Q: How does a small helical binder grip a surface where greasy side chains lie among charged ones, and burying the first can strip water from the second? The target is a putative pre-16S rRNA nuclease from Chloroflexota.

Its sequence is: MKCGHQPSLATPFSVSRPANSHSLSLGGRHVSRILAVDPGDKRHGLAISDPTGLIARPLLVLEHTSRAADVREIVLAAEKHEAGTIVVGIPYDIEGNPGPQARKALRLVEALCEITSIPVLTWDESGSTQAALQIRKSDQLLDARAAAVILQEYLNAQTD

The starting 64-residue minibinder is: MSSEEKARAIIENISDADLEETYENFLEVRELGIIPSEENLERFLKKMEIVEKKYKEYEEAKKQ

Co-folded model of the target and the binder:
Amino acid sequence: MKCGHQPSLATPFSVSRPANSHSLSLGGRHVSRILAVDPGDKRHGLAISDPTGLIARPLLVLEHTSRAADVREIVLAAEKHEAGTIVVGIPYDIEGNPGPQARKALRLVEALCEITSIPVLTWDESGSTQAALQIRKSDQLLDARAAAVILQEYLNAQTD
Amino acid sequence: MSSEEKARAIIENISDADLEETYENFLEVRELGIIPSEENLERFLKKMEIVEKKYKEYEEAKKQ
């Protein structure tokens, strides 16, 4: 349906509809952690900021199963780590156009908005992962490191 | 307020526990070789300097 509609999971028969939109918390305040998602075909990389929002680190890698399962796992991770914002990287091409992967990421955003009241933002990652990444090799966390690059770019770009 | 000015304000009033975590995150990011885009590199390096300076002051204070 629409963003801002979220059922309660406190009991199987309890349904709550959160009030519509609330003001977005903007830069200059360290209110909560930010969780970032770098969507992929096989896996999603996740990263988390420290509580102050200064430094991003890799968090974990989720194996893709279905969009519905993926967004549930992302929300669970956000809740577990007390993230107040979820940022999803959108891989626009170098000219800023959405290709198939960007459209797939946008559908993930829509699905996230359907099941959580946690603010979900998008961040244009066109070129940034390749341009910014200087990797010391750790194959186990490669996708999570890419998510950390995306999140750190988002944090560094926040100016009012 | 610039990214650097925001970082200074945050660090000035940071709790010991949050400072420990921020510094640990900084060390992990450095170990992994995660480097921001050229556009954001200077902002990131200035944040890192601010965090590292505060952490050194915190560590020195613990020796007192």
């Amino acid at each position: 349906m629409k963003c801002g509609h979220q059922p309660s999971l406190a009991t199987p028969f309890s349904v709550s509809r959160p009030a519509n939109s609330h003001s977005l918390s903007l830069g200059g305040r360290h209110v909560s952690r930010i969780l970032a998602v770098d969507p992929g075909d096989k896996r999603h990389g996740l990263a988390i900021s420290d509580p102050t929002g200064l430094i991003a680190r890799p968090l974990l890698v989720l194996e893709h199963t279905s969009r519905a399962a993926d967004v549930r796992e992302i929300v669970l991770a956000a809740e577990k780590h007390e993230a107040g914002t979820i940022v999803v990287g959108i891989p626009y091409d170098i000219e800023g156009n959405p290709g198939p992967q960007a459209r797939k990421a946008l559908r993930l955003v829509e699905a996230l908005c359907e099941i959580t009241s946690i603010p979900v933002l998008t961040w244009d990652e066109s070129g940034s992962t390749q341009a910014a990444l200087q990797i010391r090799k750790s194959d186990q966390l490669l996708d999570a490191r890419a998510a950390a690059v995306i999140l750190q770019e988002y944090l560094n770009a926040q100016t009012d | 307020m610039s990214s650097e000015e925001k970082a200074r304000a945050i660090i000035e009033n940071i709790s010991d526990a949050d400072l420990e975590e921020t510094y640990e995150n900084f060390l992990e990011v450095r170990e992994l070789g995660i480097i921001p885009s050229e556009e954001n590199l200077e902002r990131f390096l200035k944040k890192m300097e601010i965090v590292e300076k505060k952490y050194k002051e915190y560590e020195e204070a613990k020796k007192q």

A: It has to cover the hydrophobic groups while leaving polar ones a partner or access to water. All structures and binding outcomes here are computed, not measured. Each variant carries swaps in the binder and is compared with the parent sequence, the best design so far.

Q: Binder K47, in helix 3, hydrogen-bonds to target N156. If K47→I were made, would binding suffer?

A: No, predicted binding improves greatly, and this becomes the parent sequence. I47 rests against target L54, while binder V51 gains contact with target I55 and binder N25 bonds to that residue's backbone. A nonpolar side chain probably suits this hydrophobic loop better than a charge.

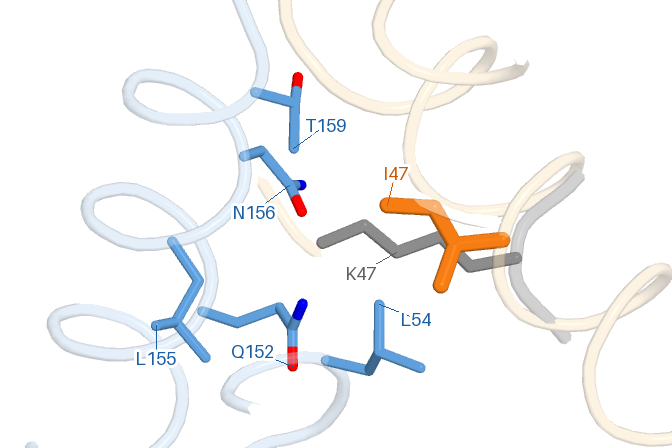
K47→I, with the old side chain gray, the new one orange, and target residues including L54 and N156 blue. Here and below, any dashes link polar atoms that lie close in one sampled model; a bond that most other predictions lack is treated as absent in the text.

Q: Binder M1 grazes target T159 and D160, while binder E21, in helix 2, salt-bridges target R33. Is M1→G + E21→R + I47→V a stronger or weaker binder than the parent sequence?

A: Much weaker, by prediction, with no reliable placement. Arginine may repel target R33, and valine may cover target L54 less well, but the effects are not separated.

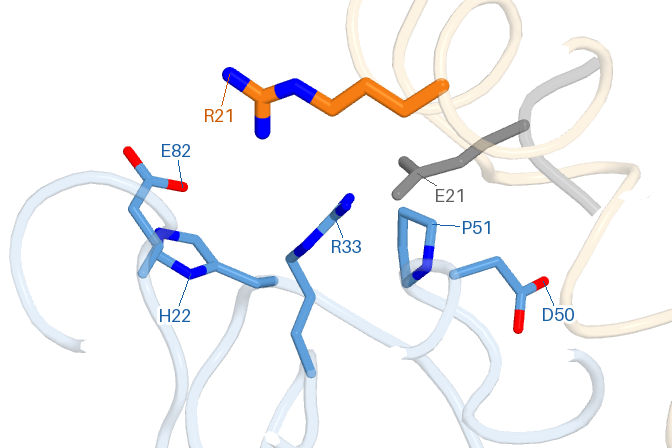
E21→R beside target R33, D50 and P51.

Q: Binder N13, in helix 1, brushes target R29, and binder loop residue I34 sits on target P58. Does N13→Y + I34→W outperform the parent sequence?

A: No, it is predicted to underperform badly. Y13 still only brushes target R29, while W34 trades target P58 for V149 and Q152. The ring may be too bulky for isoleucine's place.

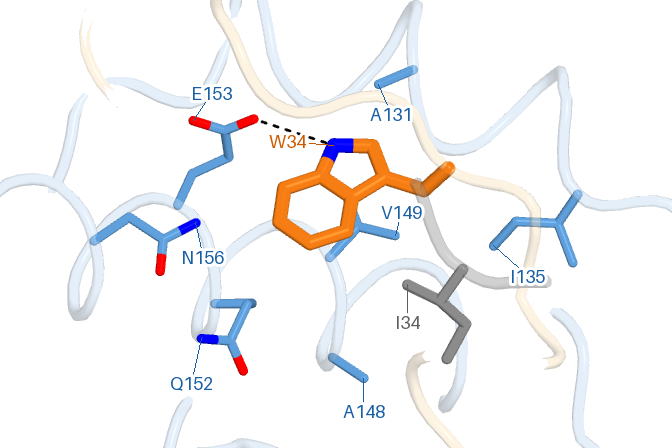
I34→W near target V149 and Q152.

Q: Binder L32, in helix 2, shares target P58 with binder I34. Would binding be better or worse after L32→Y + I34→K?

A: Far worse in the model, and the binder docks differently. Y32 hydrogen-bonds to target T129 and R136, and K34 to target S126 and E153. These bonds apparently cannot replace the nonpolar cover on target P58.

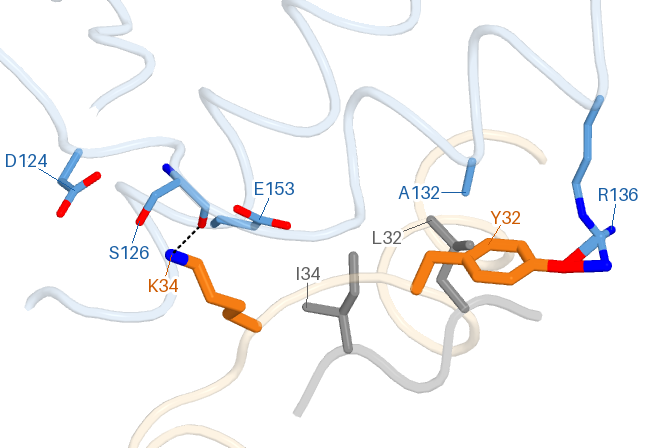
L32→Y + I34→K near target S126, R136 and E153, with the old binder overlaid on the new pose.

Q: In helix 1, binder S3 has no steady partner and I11 touches target L54. If S3→R + I11→V + E21→W were made, also replacing the partner of target R33, would binding suffer?

A: Yes, predicted binding suffers severely, and no dependable pose emerges. Reduced packing or awkward bulk could contribute, but no single swap can be blamed.

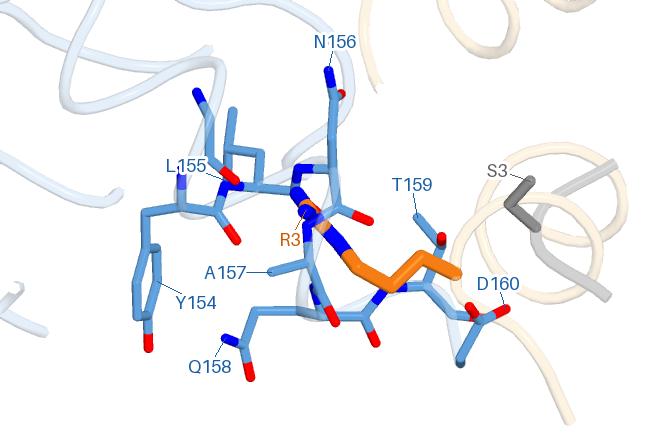
S3→R near target N156 and T159, with the variant overlaid on the earlier pose.

Q: Binder loop residue I14 leans on target T52. Is I14→V stronger or weaker?

A: Much weaker, the model says. Valine hardly reaches target T52, the binder shifts, and binder T22 leaves target L54. The shift may matter more than the shorter side chain itself.

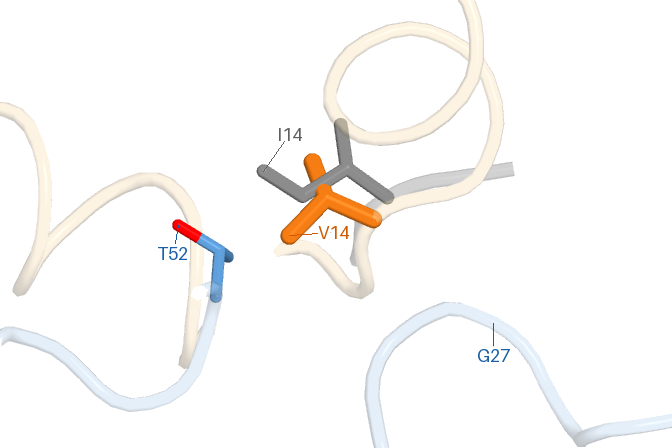
I14→V with target G27 and T52.

Q: Binder L32 lies on target P58, and binder loop residue P36 skims target A131, E153 and N156. Does L32→W + P36→F outperform the parent sequence?

A: No, its computed binding falls far short. W32 contacts target R57, P58 and R145, and F36 meets target Q152 and E153. However, binder N25 loses its bond to target I55, and binder E28 leaves target R57, suggesting that the rings disturb helix 2.

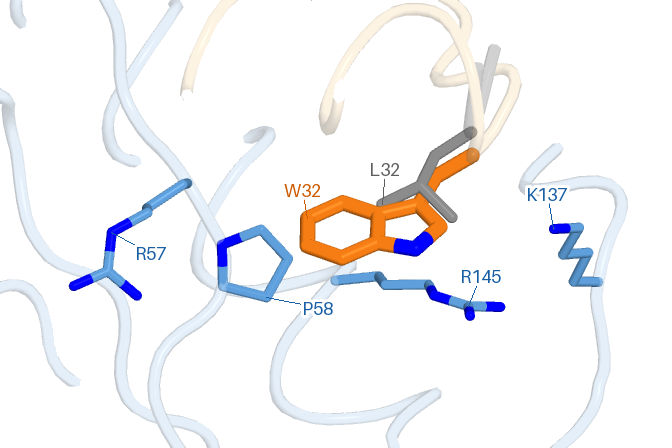
L32→W among target R57, P58 and R145.

Q: Binder E39, in helix 3, has no lasting target contact. Would binding be better or worse after E39→K?

A: Far worse, as modelled. K39 bonds to the backbone of target T159, but the pose shifts and contacts with target T52, L54 and I55 are lost. The new bond may favor a poorer overall fit, despite gains elsewhere.

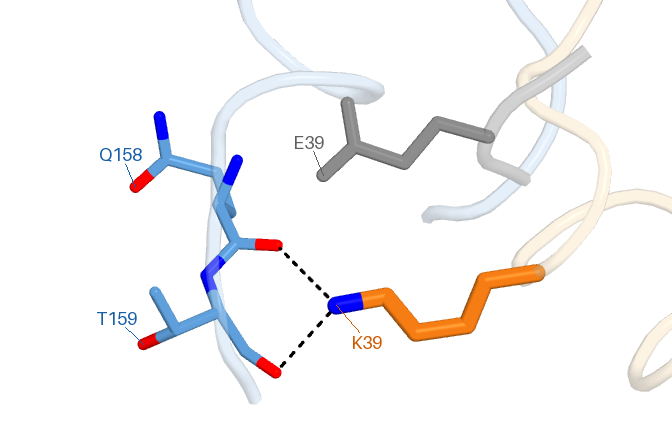
E39→K near target Q158 and T159, with the old binder overlaid on the new pose.

Q: Binder I10, in helix 1, covers target T52 and L54, binder E21 pairs with target R33, and binder E39 is free. If I10→L + E21→S + E39→K were made, would binding suffer?

A: Yes, a large loss is predicted. L10 keeps only target L54, S21 hydrogen-bonds to target R33, and K39 finds no steady partner. Since E39→K hurts alone, the cost of the others is unclear.

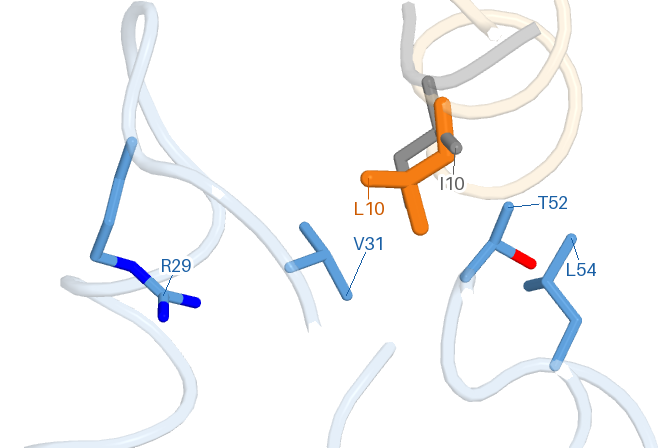
I10→L beside target T52 and L54.

Q: Binder N25, in helix 2, nestles against target I55 and R57 and hydrogen-bonds to both, while binder S3 is unengaged. Is S3→L + N25→Q stronger or weaker?

A: Much weaker in the prediction. L3 reaches target N156, Q25 bonds to the backbone of target D50 instead, and binder V51 leaves target I55. Glutamine's extra carbon plausibly misplaces the amide, though that swap is not isolated.

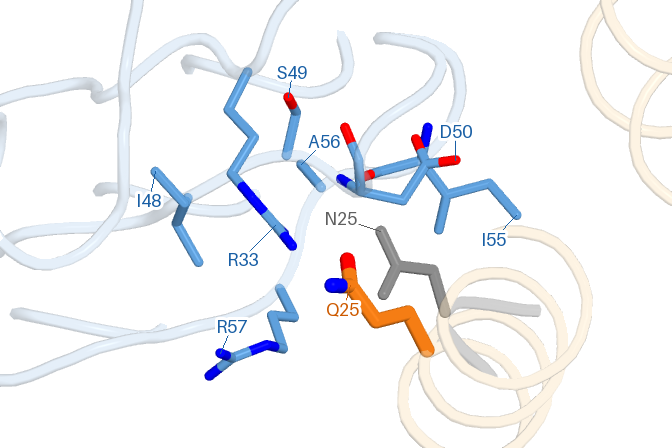
N25→Q among target D50, I55 and R57.

Q: Binder D18, in helix 2, touches target P51, binder L32 touches target P58, and binder R43, in helix 3, bonds to the backbone of target N156. Does D18→E + L32→I + R43→A outperform the parent sequence?

A: No, it is expected to do far worse. E18 and I32 keep those partners, but A43 merely grazes target L54. The pose shifts and binder N25 leaves target I55, perhaps because an arginine anchor is gone.

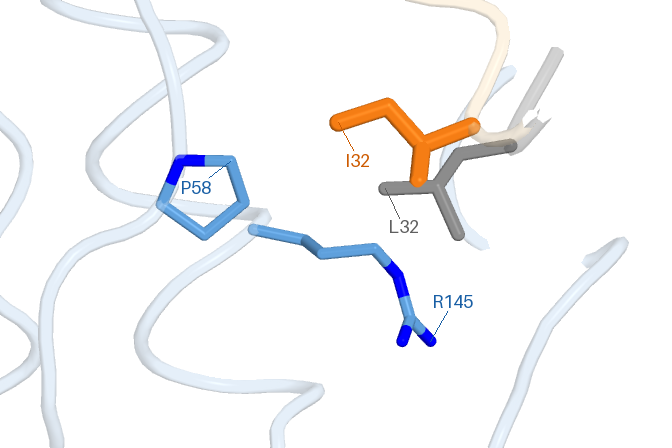
L32→I with target P58 and R145.

Q: Binder A7, in helix 1, just reaches target L54, and binder E21 meets target R33 and P51. Would binding be better or worse after A7→E + E21→V?

A: Neither, it is predicted to be similar, so the parent sequence stays. E7 lies against target L54 and bonds to target T159, while V21 keeps target P51. The salt bridge seems either dispensable or offset by new contacts.

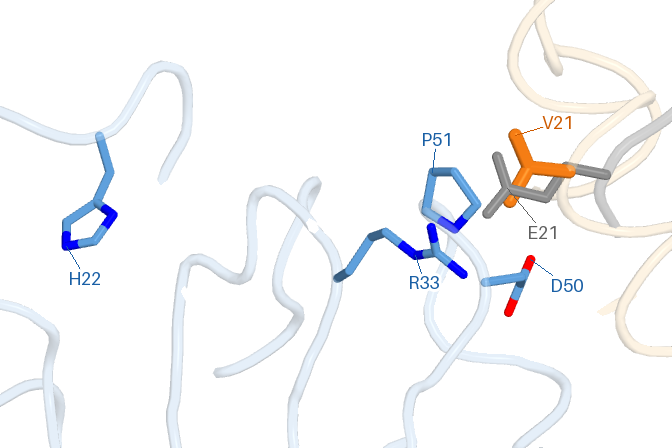
E21→V beside target R33 and P51.

Q: Binder N13 has only a glancing contact with target R29. If N13→E were made, would binding suffer?

A: Yes, heavily in the model, which cannot place the binder with confidence. An acid near arginine looks attractive, and the contacts do not explain the loss.

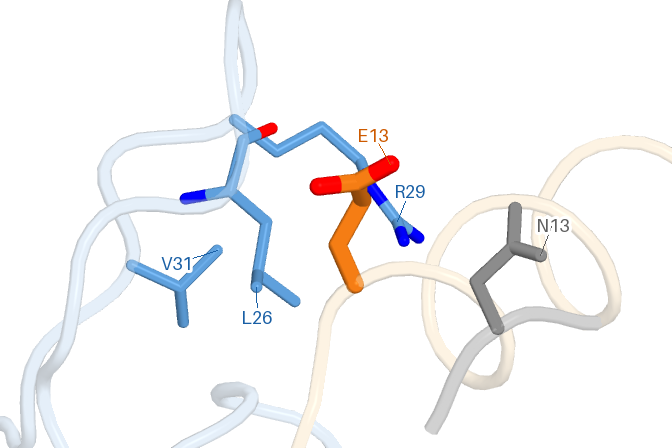
N13→E near target L26, R29 and V31, with the variant overlaid on the earlier pose.

Q: Binder loop residue I35 lightly touches target A131, Q134 and V149. Is I35→V stronger or weaker?

A: Much weaker, by prediction, with no trustworthy pose. Such faint contacts do not account for this, though the loop's shape might depend on this side chain.

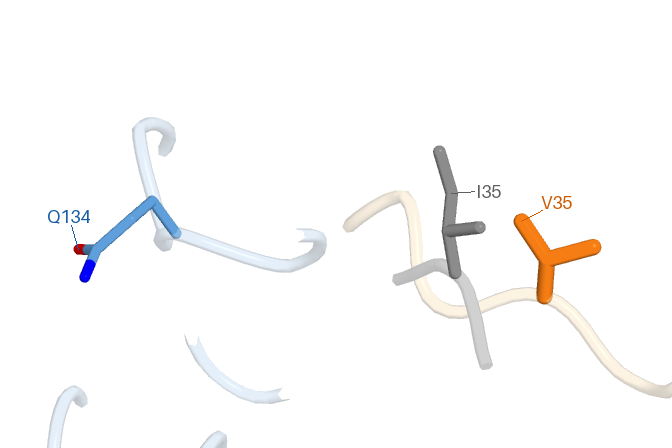
I35→V with target Q134.

Q: Binder N25 bonds to target I55 and R57, binder E28 lies along that arginine, and binder N40, in helix 3, touches target N156. Does N25→F + E28→N + N40→D outperform the parent sequence?

A: No, modelled binding is far poorer. In a shifted pose, F25 spreads over target I48 to D50 and I55 to R57, N28 disengages, and D40 scarcely meets target N156. Broader packing may not make up for the asparagine's hydrogen bonds.

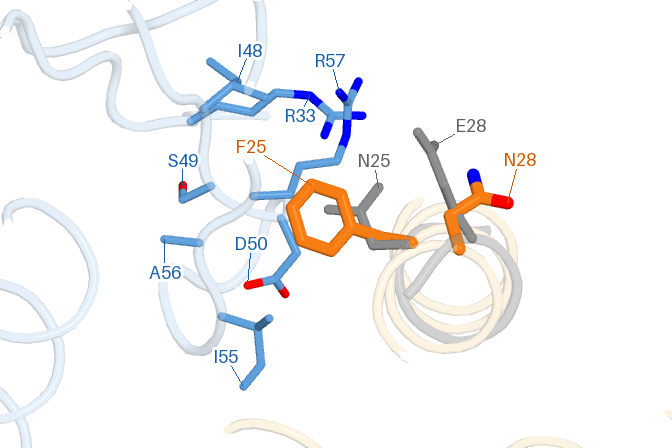
N25→F + E28→N near target D50, I55 and R57, with the old binder overlaid on the new pose.

Q: Binder S3 and A9 lack steady contacts, while binder loop residue S37 bonds to target E153 through both backbone and side chain. Would binding be better or worse after S3→H + A9→R + S37→H?

A: Far worse, according to the model. H3 meets target N156 and T159, R9 stays free, and H37 rests on target E153 with only the backbone bond left. Losing serine's hydroxyl is one plausible cause.

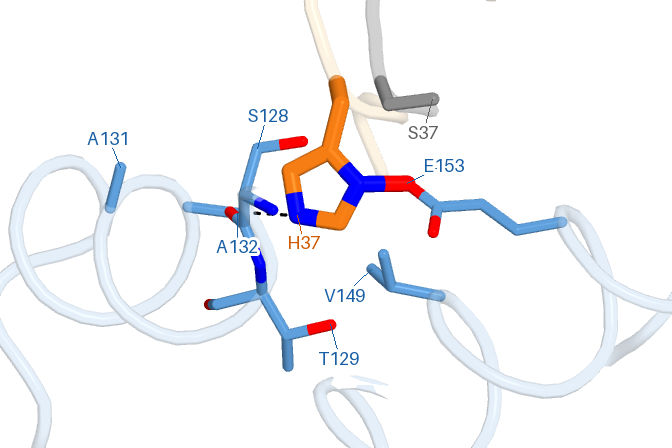
S37→H near target V149 and E153.

Q: Binder E12, in helix 1, is unengaged, binder I14 touches target T52, and binder I35 skims target A131, Q134 and V149. If E12→D + I14→A + I35→L were made, would binding suffer?

A: No, predicted binding improves, and all three swaps enter the parent sequence. The new side chains touch little, but binder K6 bonds to the backbone of target D160, binder E21 meets target D50, and binder P36 meets target E153. The benefit may be indirect, through how the loops settle. The contacts leave unexplained why valine fares so poorly at both 14 and 35.

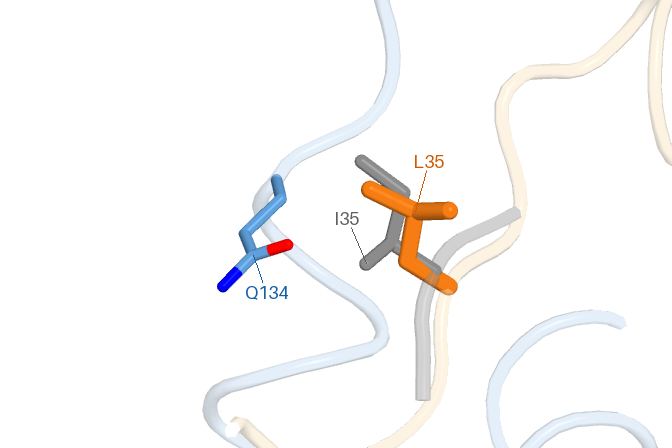
I35→L with target Q134.

Q: Binder S3 now rests on target T159, and binder N40 only brushes target E153 and N156. Is S3→P + N40→M stronger or weaker?

A: Stronger in the prediction, and it becomes the parent sequence. P3 keeps target T159, M40 settles on target A157, and binder R43 gains a bond to target T159. Methionine may add nonpolar reach, and proline often suits a helix's start, but neither is tested alone.

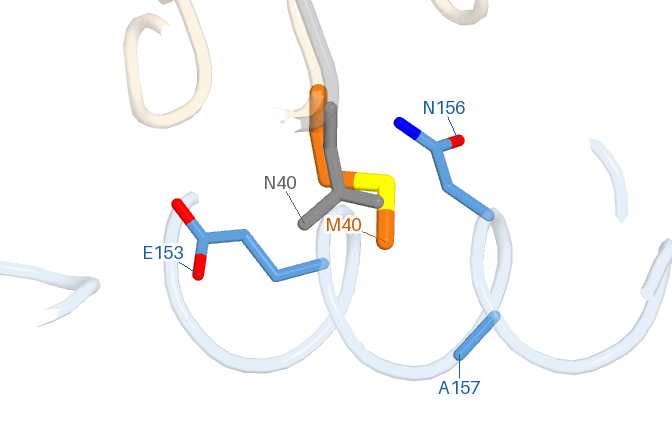
N40→M beside target E153, N156 and A157.

Q: Binder A9, in helix 1, and A61 and K63, in helix 3, make no steady target contact. Does A9→E + A61→S + K63→N outperform the parent sequence?

A: No, they are predicted to perform alike, and the parent sequence stays. The new residues also lack target partners, which probably explains the indifference.

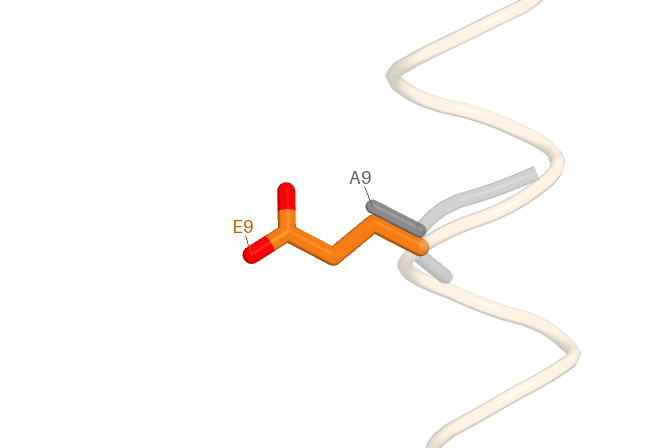
A9→E, with no target residue close enough to draw.

Q: Which design is best overall?

A: The one carrying S3→P + E12→D + I14→A + I35→L + N40→M + K47→I. It is predicted to bind far better than the start, with a confidently modelled interface.

Its sequence is: MSPEEKARAIIDNASDADLEETYENFLEVRELGILPSEEMLERFLKIMEIVEKKYKEYEEAKKQ

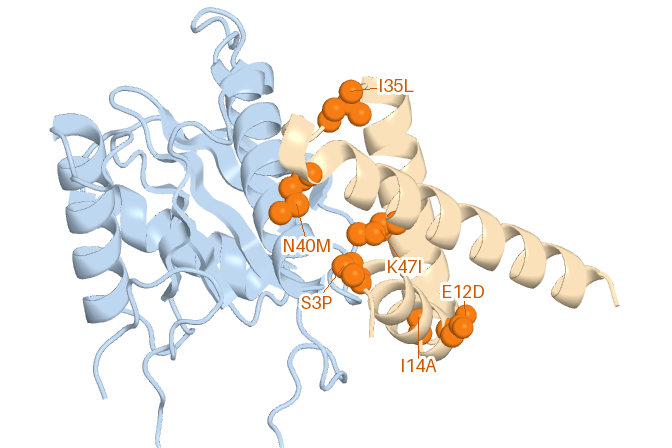
The final complex, with the target pale blue, the binder pale orange, and side chains that differ from the start as orange spheres.

Q: What does this target want from a binder?

A: The predictions favor aliphatic cover for target L54 and I55, supplied by binder I10, I11, I47 and V51, with isoleucine at 47 the only gain traced to a single swap. They also favor binder L32 and I34 on target P58, and possibly binder M40 on target A157.

Around this packing, they favor well-placed polar groups: binder T22 for target D50, binder N25 for target R57 and the I55 backbone, binder S37 for target E153, and binder R43 for target N156, T159 and D160. Binder D18 and E21 pair with target R29 and R33, though the latter bridge appears replaceable.

The predictions disfavor binder valine at 14 or 35, glutamate at 13 and lysine at 39, so even residues with little target contact need care. On less direct evidence from combined swaps, they also argue against aromatic bulk at binder 32 or 34, charge at 34, and larger replacements for binder N25 and S37.